Refining a minibinder against thioredoxin

Covering a protein surface strips water from its polar groups as well as its oily ones, and a binder has to compensate for that loss. This site on thioredoxin, from the Bacteroidota/Chlorobiota group, posed the problem across loops and helices that mixed hydrophobic side chains with amides, charges and exposed backbone.

Target sequence: MEEIKSIDKNGLTLGYFSTPDCNVCKTLKPKVKELLGTRYPEVKFLYVDVSNDRELAAQLNVFAVPTLILFADGKESFRMSRFVGLDELGDKIGRIYNLYF

Starting binder, 92 residues: RTYEEVDLEEVFERLLERFGDYFAEIEENYFDNFGRIYSFLSEGGLLMATIFLDEEDGERRISADVFVFNPELEELAEEFEEAFDEYVERIQ

This is the structural model for those sequences.
Amino acid sequence: MEEIKSIDKNGLTLGYFSTPDCNVCKTLKPKVKELLGTRYPEVKFLYVDVSNDRELAAQLNVFAVPTLILFADGKESFRMSRFVGLDELGDKIGRIYNLYF
Amino acid sequence: RTYEEVDLEEVFERLLERFGDYFAEIEENYFDNFGRIYSFLSEGGLLMATIFLDEEDGERRISADVFVFNPELEELAEEFEEAFDEYVERIQ
Repeated sequence: MEEIKSIDKNGLTLGYFSTPDCNVCKTLKPKVKELLGTRYPEVKFLYVDVSNDRELAAQLNVFAVPTLILFADGKESFRMSRFVGLDELGDKIGRIYNLYF
Repeated sequence: RTYEEVDLEEVFERLLERFGDYFAEIEENYFDNFGRIYSFLSEGGLLMATIFLDEEDGERRISADVFVFNPELEELAEEFEEAFDEYVERIQ
């Protein structure tokens, strides 16, 4: 699993929008990274601290944390916010992953 | 059920008893990665408080996230956080 600093215009990227004060985000993040590394290794991981990048969060209409957005070739495919279950996340990523690769 | 899950439920029940009338919606949800999560939601979601079990450095603990988007609700949010801290401390 590759970690990146900006949305890649090529391939699949999972954007993980968070803040330092979000306890759910801190617990969920390593589980999401394990899911990607184990099941979807070609998905790139982008961590965004929305307190440090309010303009990007606003451009993407990110109004809650955590927010996870899967980008395919730079375009949003789906998002999940606040209450994110790993089974549902894995199913949604898997559908796009299988179509993309 | 683990002792941590029973403790989480006890903290929830105390918070519900004290604060339930101040929130428009009280939710209980299950997630494969968290287990049971309890949420307190004001009208319009302008104050959202969630309690759950997390794991940090191999240690299970009761944790809370409180997000407030309306300055008029900041005092309620602070009172909730203080009560949460107190109730968690009492069961340890």

All structures and binding outcomes here were computed from modelled interfaces, and none was measured. Residues belong to the binder unless marked as the target's.

The starting binder, which served as the first lead, met thioredoxin with four strands and a loop. F31, I37 and T50 gathered around target F83, while M48 lay against target R82. The loop residues D32 and N33 hydrogen-bonded to the backbone around target L86, and F34 covered a helical patch. On strand 4, S63 and D65 hydrogen-bonded to target N23.

The first variant, F31Y+S39E+M48L, came out behind the starting design in the prediction. F31 on strand 1 had rested on target F83, S39 on strand 2 had grazed the same ring, and M48 on strand 3 had touched target R82. The variant could not be placed reliably, so the costs of the added hydroxyl, the new charge and the branched leucine could not be told apart.

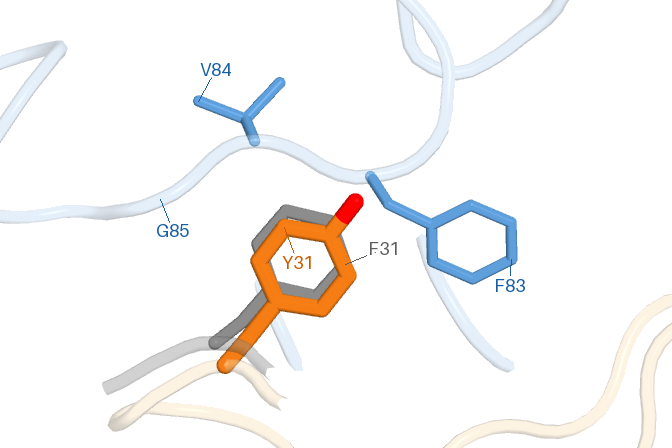
F31Y near target F83, V84 and G85, with the old side chain gray, the new one orange and target residues blue. In every panel, a dashed line is a polar contact in that particular model; the description keeps to bonds found in a majority of the models.

With F34L alone, the modelled interaction got weaker. The phenylalanine on strand 2 had spanned target V24, T27 and L28. Leucine may have covered too little of that helical patch in this background, although no trustworthy structure emerged to show it.

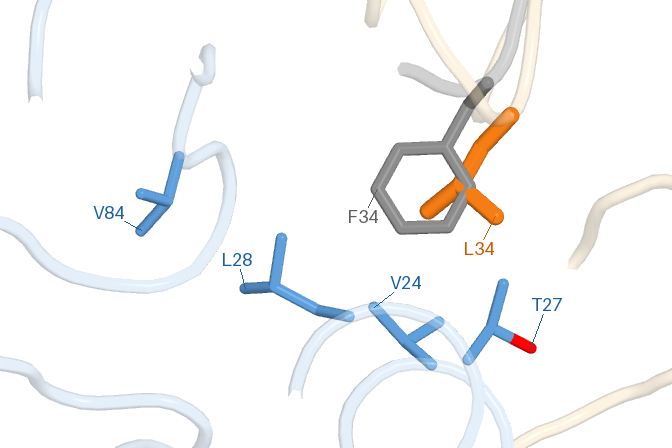
F34L beside target V24, T27, L28 and V84.

F67Q outperformed the starting design in silico and became the current lead. On strand 4, the ring had leaned on target C22 and V65. Glutamine kept the contact with target V65 and added a hydrogen bond to its backbone, suggesting that this loop was better served by a polar partner than by a hydrophobic cover. Elsewhere, F34 and F52 gained contact with target F83, while D65 lost its bond to the side chain of target N23.

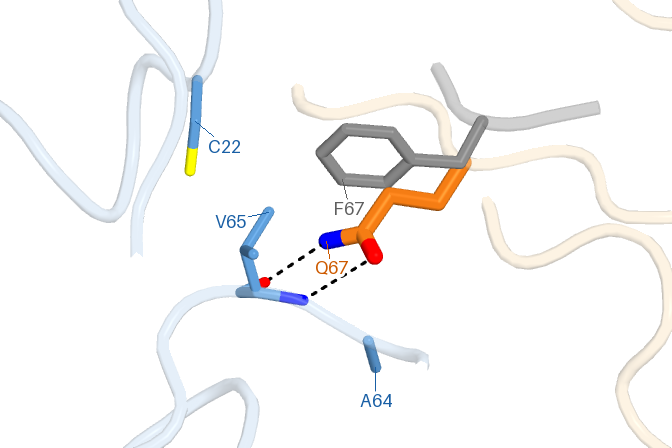
F67Q with target C22, A64 and V65.

F31Y+I37Y was predicted to diminish binding sharply. Both original side chains, on strands 1 and 2, had pressed against target F83. No dependable complex was obtained, but a pair of bulkier, more polar tyrosines plausibly crowded that ring.

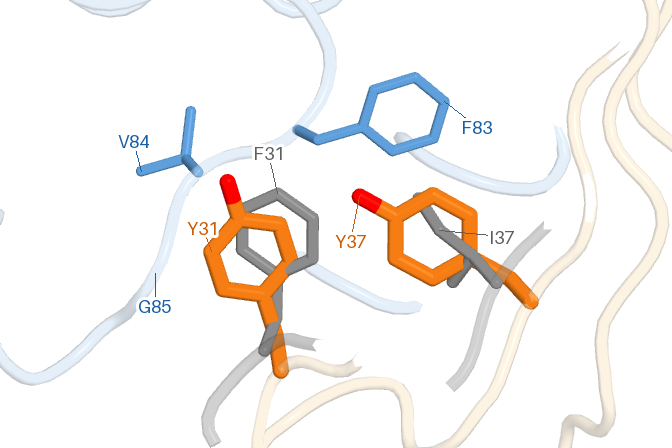
F31Y+I37Y around target F83, V84 and G85.

D32E+R90E left the modelled interaction essentially unchanged and was not kept. In the loop, D32 had hydrogen-bonded to the backbone of target L86 and D87. The longer glutamate lost those bonds and remained near the like charge of target D87, while F31 picked up contact with target G85. Position 90, on helix 2, made no lasting contact in either form. The loop bonds thus seemed dispensable here.

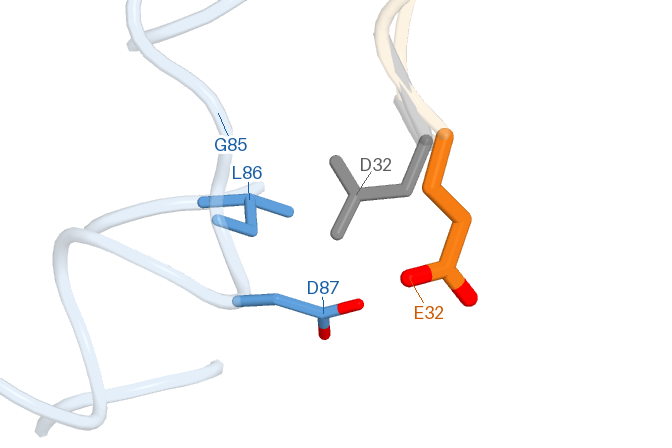
D32E next to target G85, L86 and D87.

F31H+F34V+S63D fell far behind the current lead in the prediction. F31 and F34 had both touched target F83, F34 had also covered the helical patch, and S63 had bonded to target N23. Reduced hydrophobic surface or the exchange of a hydroxyl for a charge could have been responsible, but the variant's placement was too uncertain to tell.

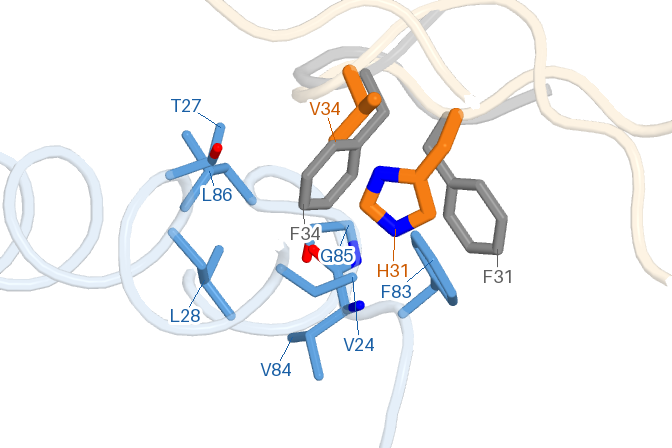
F31H+F34V laid onto the earlier design's pose, with target residues including V24, T27, L28 and F83.

N29R+F34L+T50D was predicted to boost binding, and all three mutations passed into the current lead. On strand 3, D50 kept threonine's contact with target F83 and formed a salt bridge with target R82. R29 on strand 1 only brushed target F83, and L34 retained just target V24 from the ring's broader footprint. R61 and D65 gained hydrogen bonds to target N23, while D32 lost its backbone bonds. Because F34L alone had underperformed, the salt bridge was an attractive explanation, though its contribution was not isolated.

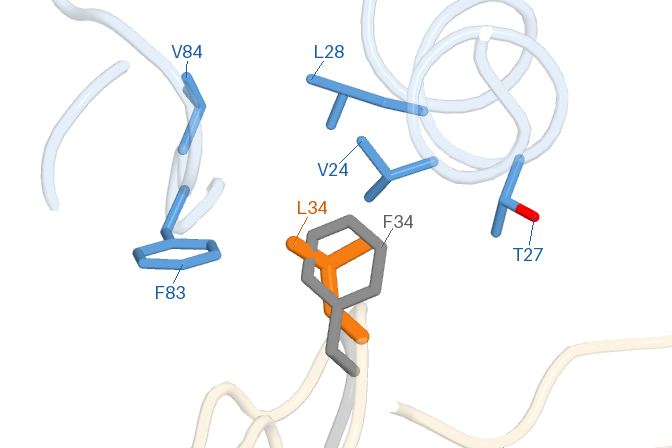
F34L among target V24, T27, L28, F83 and V84.

The modelled interaction got much weaker with I37M+M48D+D65S. I37 had supported target F83, M48 had lain along target R82, and D65 had hydrogen-bonded to the side chain of target N23 and the backbone of target N23 and V24. A carboxylate suits the exposed backbone NH groups at the start of a helix, a role serine would probably fill poorly. Without a credible complex, however, any of the mutations might have contributed.

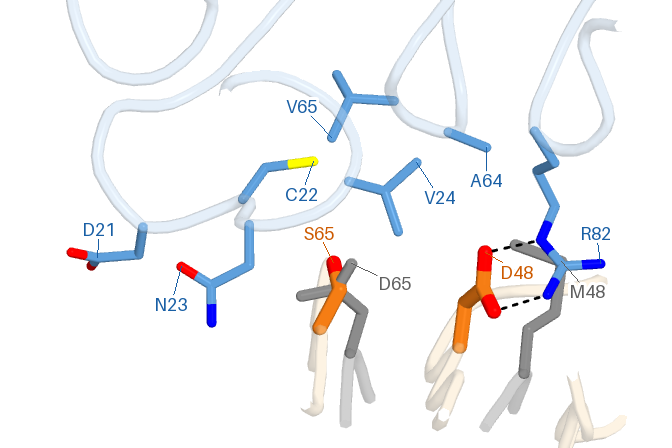
D65S+M48D with target residues including C22, N23, V24 and R82.

R29N+L41N+D65N underperformed badly in silico. N29 gave up a marginal contact, and N41 on strand 2 made a hydrogen bond to target R82, which leucine had hardly reached. N65 touched target V24 but made none of aspartate's hydrogen bonds, and R61 and S63 also let go of target N23. Since asparagine is nearly the same shape as aspartate, the network appeared to depend on the carboxylate.

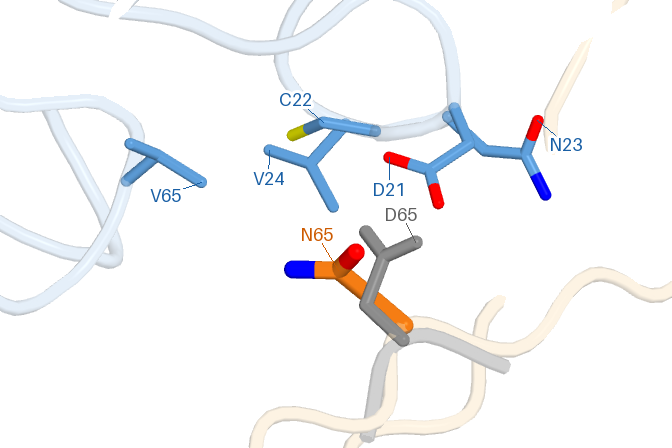
D65N beside target D21, C22, N23, V24 and V65.

For I37V+R61Y, the prediction was a large loss of binding. Valine removed a carbon from a side chain that had met target F83, and tyrosine replaced the strand 4 arginine that had bonded to target N23. No reliable arrangement was found, leaving open which change mattered more.

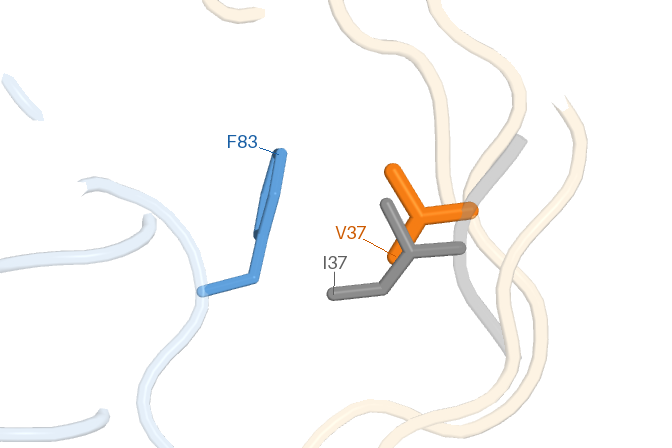
I37V next to target F83.

D32H+F52Y+D65Y came out behind in the prediction. H32 traded the repulsion from target D87 for contact with target T27, K31 and L86. On strand 3, Y52 kept target N23 but lost target V24. Y65 bonded to target T19 and lay against target D21, C22 and V65, abandoning aspartate's network. The binder shifted and N33 lost its backbone bonds, so the new contacts apparently failed to repay the old ones.

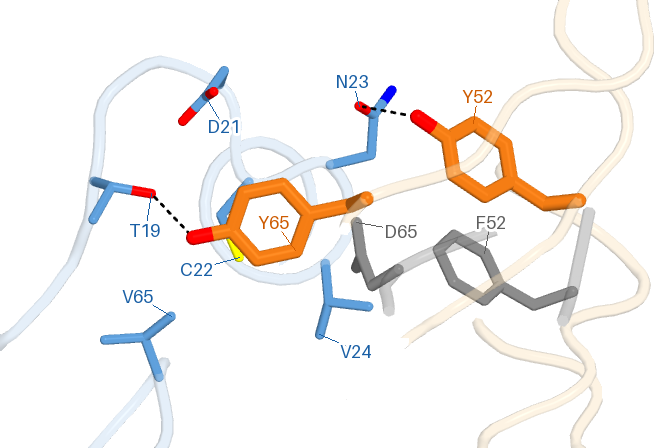
D65Y+F52Y with target T19, D21, C22, N23, V24 and V65.

N33H+L34I weakened the modelled interaction. N33 had hydrogen-bonded to the backbone of target V84 and L86, whereas histidine settled against target L28 and K31. Isoleucine touched target V24 just as leucine had, which made the loop mutation the likelier cause.

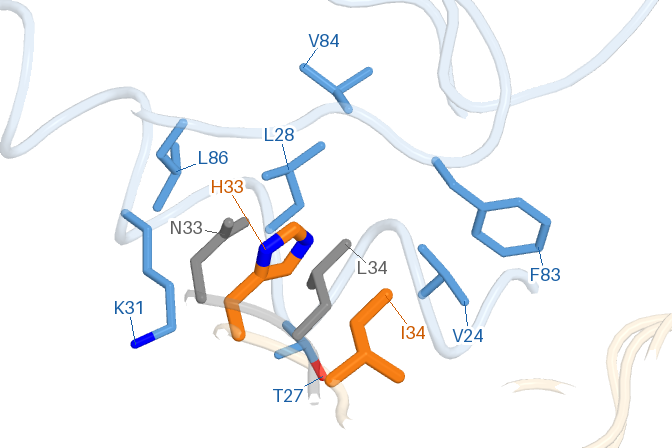
N33H+L34I near target V24, L28, K31, V84 and L86.

F31L+D65N trailed the current lead by a wide margin in silico. Leucine preserved the contact with target F83, but N65 again lost the bonds to target N23 and V24, and R61 again released target N23. In the loop, a backbone bond to target L86 passed from N33 to D32. The recurring pattern strengthened the suspicion that position 65 needed its charge.

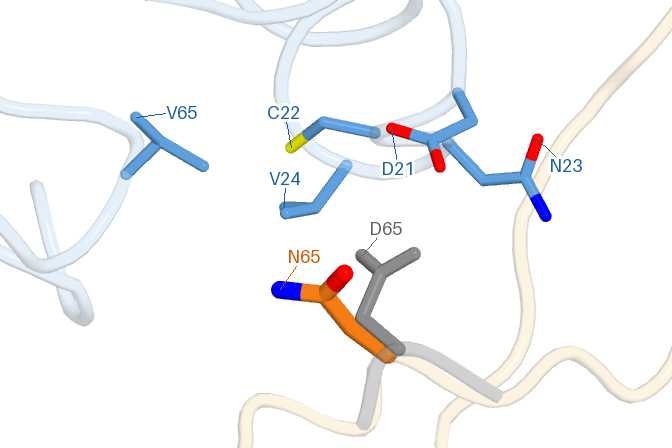
D65N with target D21, C22, N23, V24 and V65.

Predicted binding dropped steeply with D32H+L34T+S63E. Histidine removed a like charge near target D87, but threonine put a smaller, polar group where leucine had met target V24, and glutamate put a long acid where serine had bonded to target N23. The variant had no convincing position on the target, so its contacts could not explain the result.

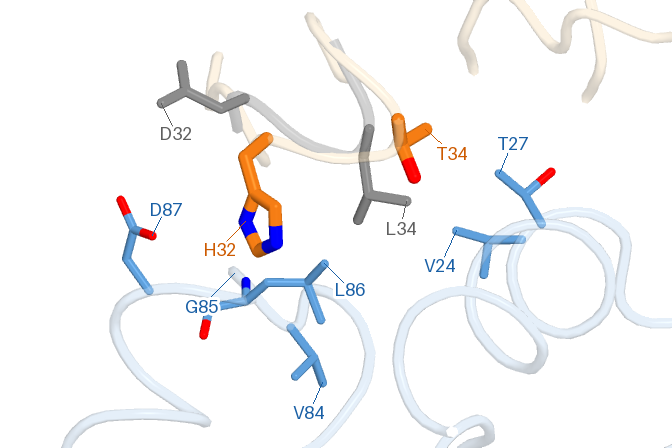
L34T+D32H laid onto the earlier design's pose, with target residues including V24, T27, L86 and D87.

T2N+M48F+D50T made the modelled interaction far weaker. Position 2, in a loop, had no stable target contact before or after. F48 reached both target R82 and F83, but returning to T50 erased the salt bridge and left only glancing contact with target V24 and F83. R61 and S63 also lost their bonds to target N23. This fitted a useful role for D50, although the bulk of F48 may have shared the blame.

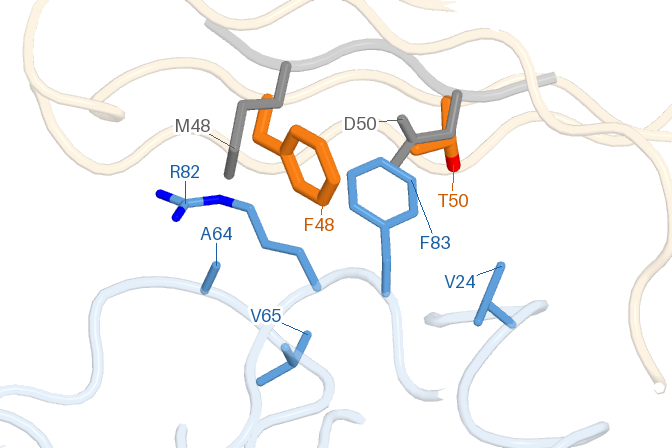
M48F+D50T near target V24, A64, V65, R82 and F83.

F31L+E59R came out ahead in the prediction and was adopted as the current lead. L31 held on to target F83 and also reached target V84. D32 regained a backbone bond to target L86 as N33 lost its bonds in that region. Position 59 on strand 4 made no persistent contact with either charge, so a better fit of leucine was plausible, though an indirect electrostatic effect could not be excluded. The result also pointed to D65N as the liability in F31L+D65N.

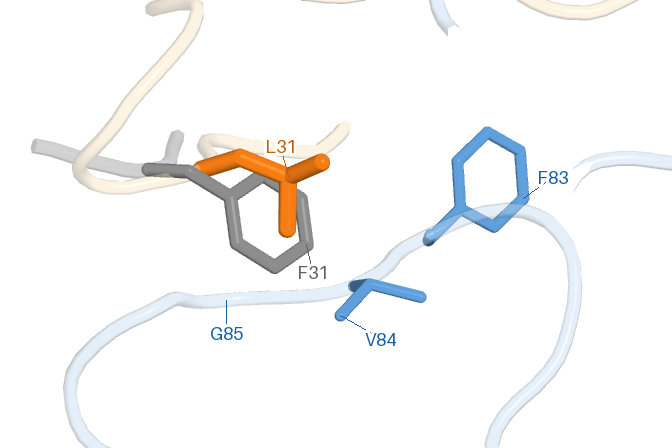
F31L beside target F83, V84 and G85.

M48E alone greatly underperformed the current lead in silico. Methionine had lain against target A64 and R82. Glutamate formed a salt bridge with target R82, but both it and Q67 lost contact with target A64. Removing water from a carboxylate is costly, and with D50 already paired to the same arginine, a second acid probably earned too little to replace the nonpolar packing.

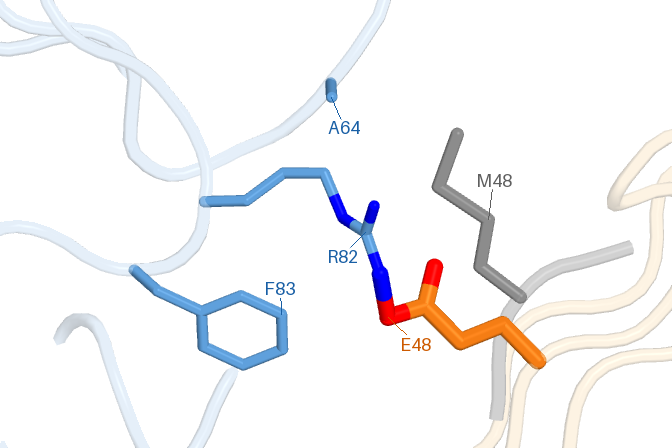
M48E with target A64, R82 and F83.

The best design overall was therefore the one reached with F31L+E59R, carrying N29R+F31L+F34L+T50D+E59R+F67Q relative to the start. It came out far ahead of the starting binder in the prediction, with a confidently modelled interface.

Final sequence: RTYEEVDLEEVFERLLERFGDYFAEIEERYLDNLGRIYSFLSEGGLLMADIFLDEEDGRRRISADVQVFNPELEELAEEFEEAFDEYVERIQ

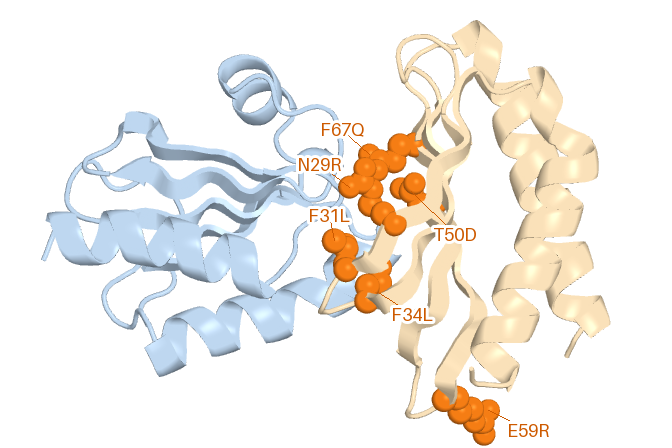
The whole final complex, with the target pale blue, the binder pale orange and side chains that differ from the start as orange spheres.

Around target N23 and V24, the predictions favored a polar network built on aspartate at position 65, supported by S63 and R61, with F52 packed alongside. Every variant that replaced D65, S63 or R61 fell behind, although each carried other mutations too. The clearest single gain came at position 67, where glutamine offered a hydrogen bond to the backbone of target V65.

Around target R82 and F83, the predictions favored nonpolar side chains such as L31, I37 and M48, with an acid at position 50 to pair with the arginine. The preferred designs also kept asparagine at 33 and a hydrophobic residue at 34, where leucine succeeded only alongside other mutations. The models argued against polar rings near target F83, acids at position 63 and any replacement tried for the carboxylate at 65. They also disfavored an acid at position 48, even one that formed a salt bridge.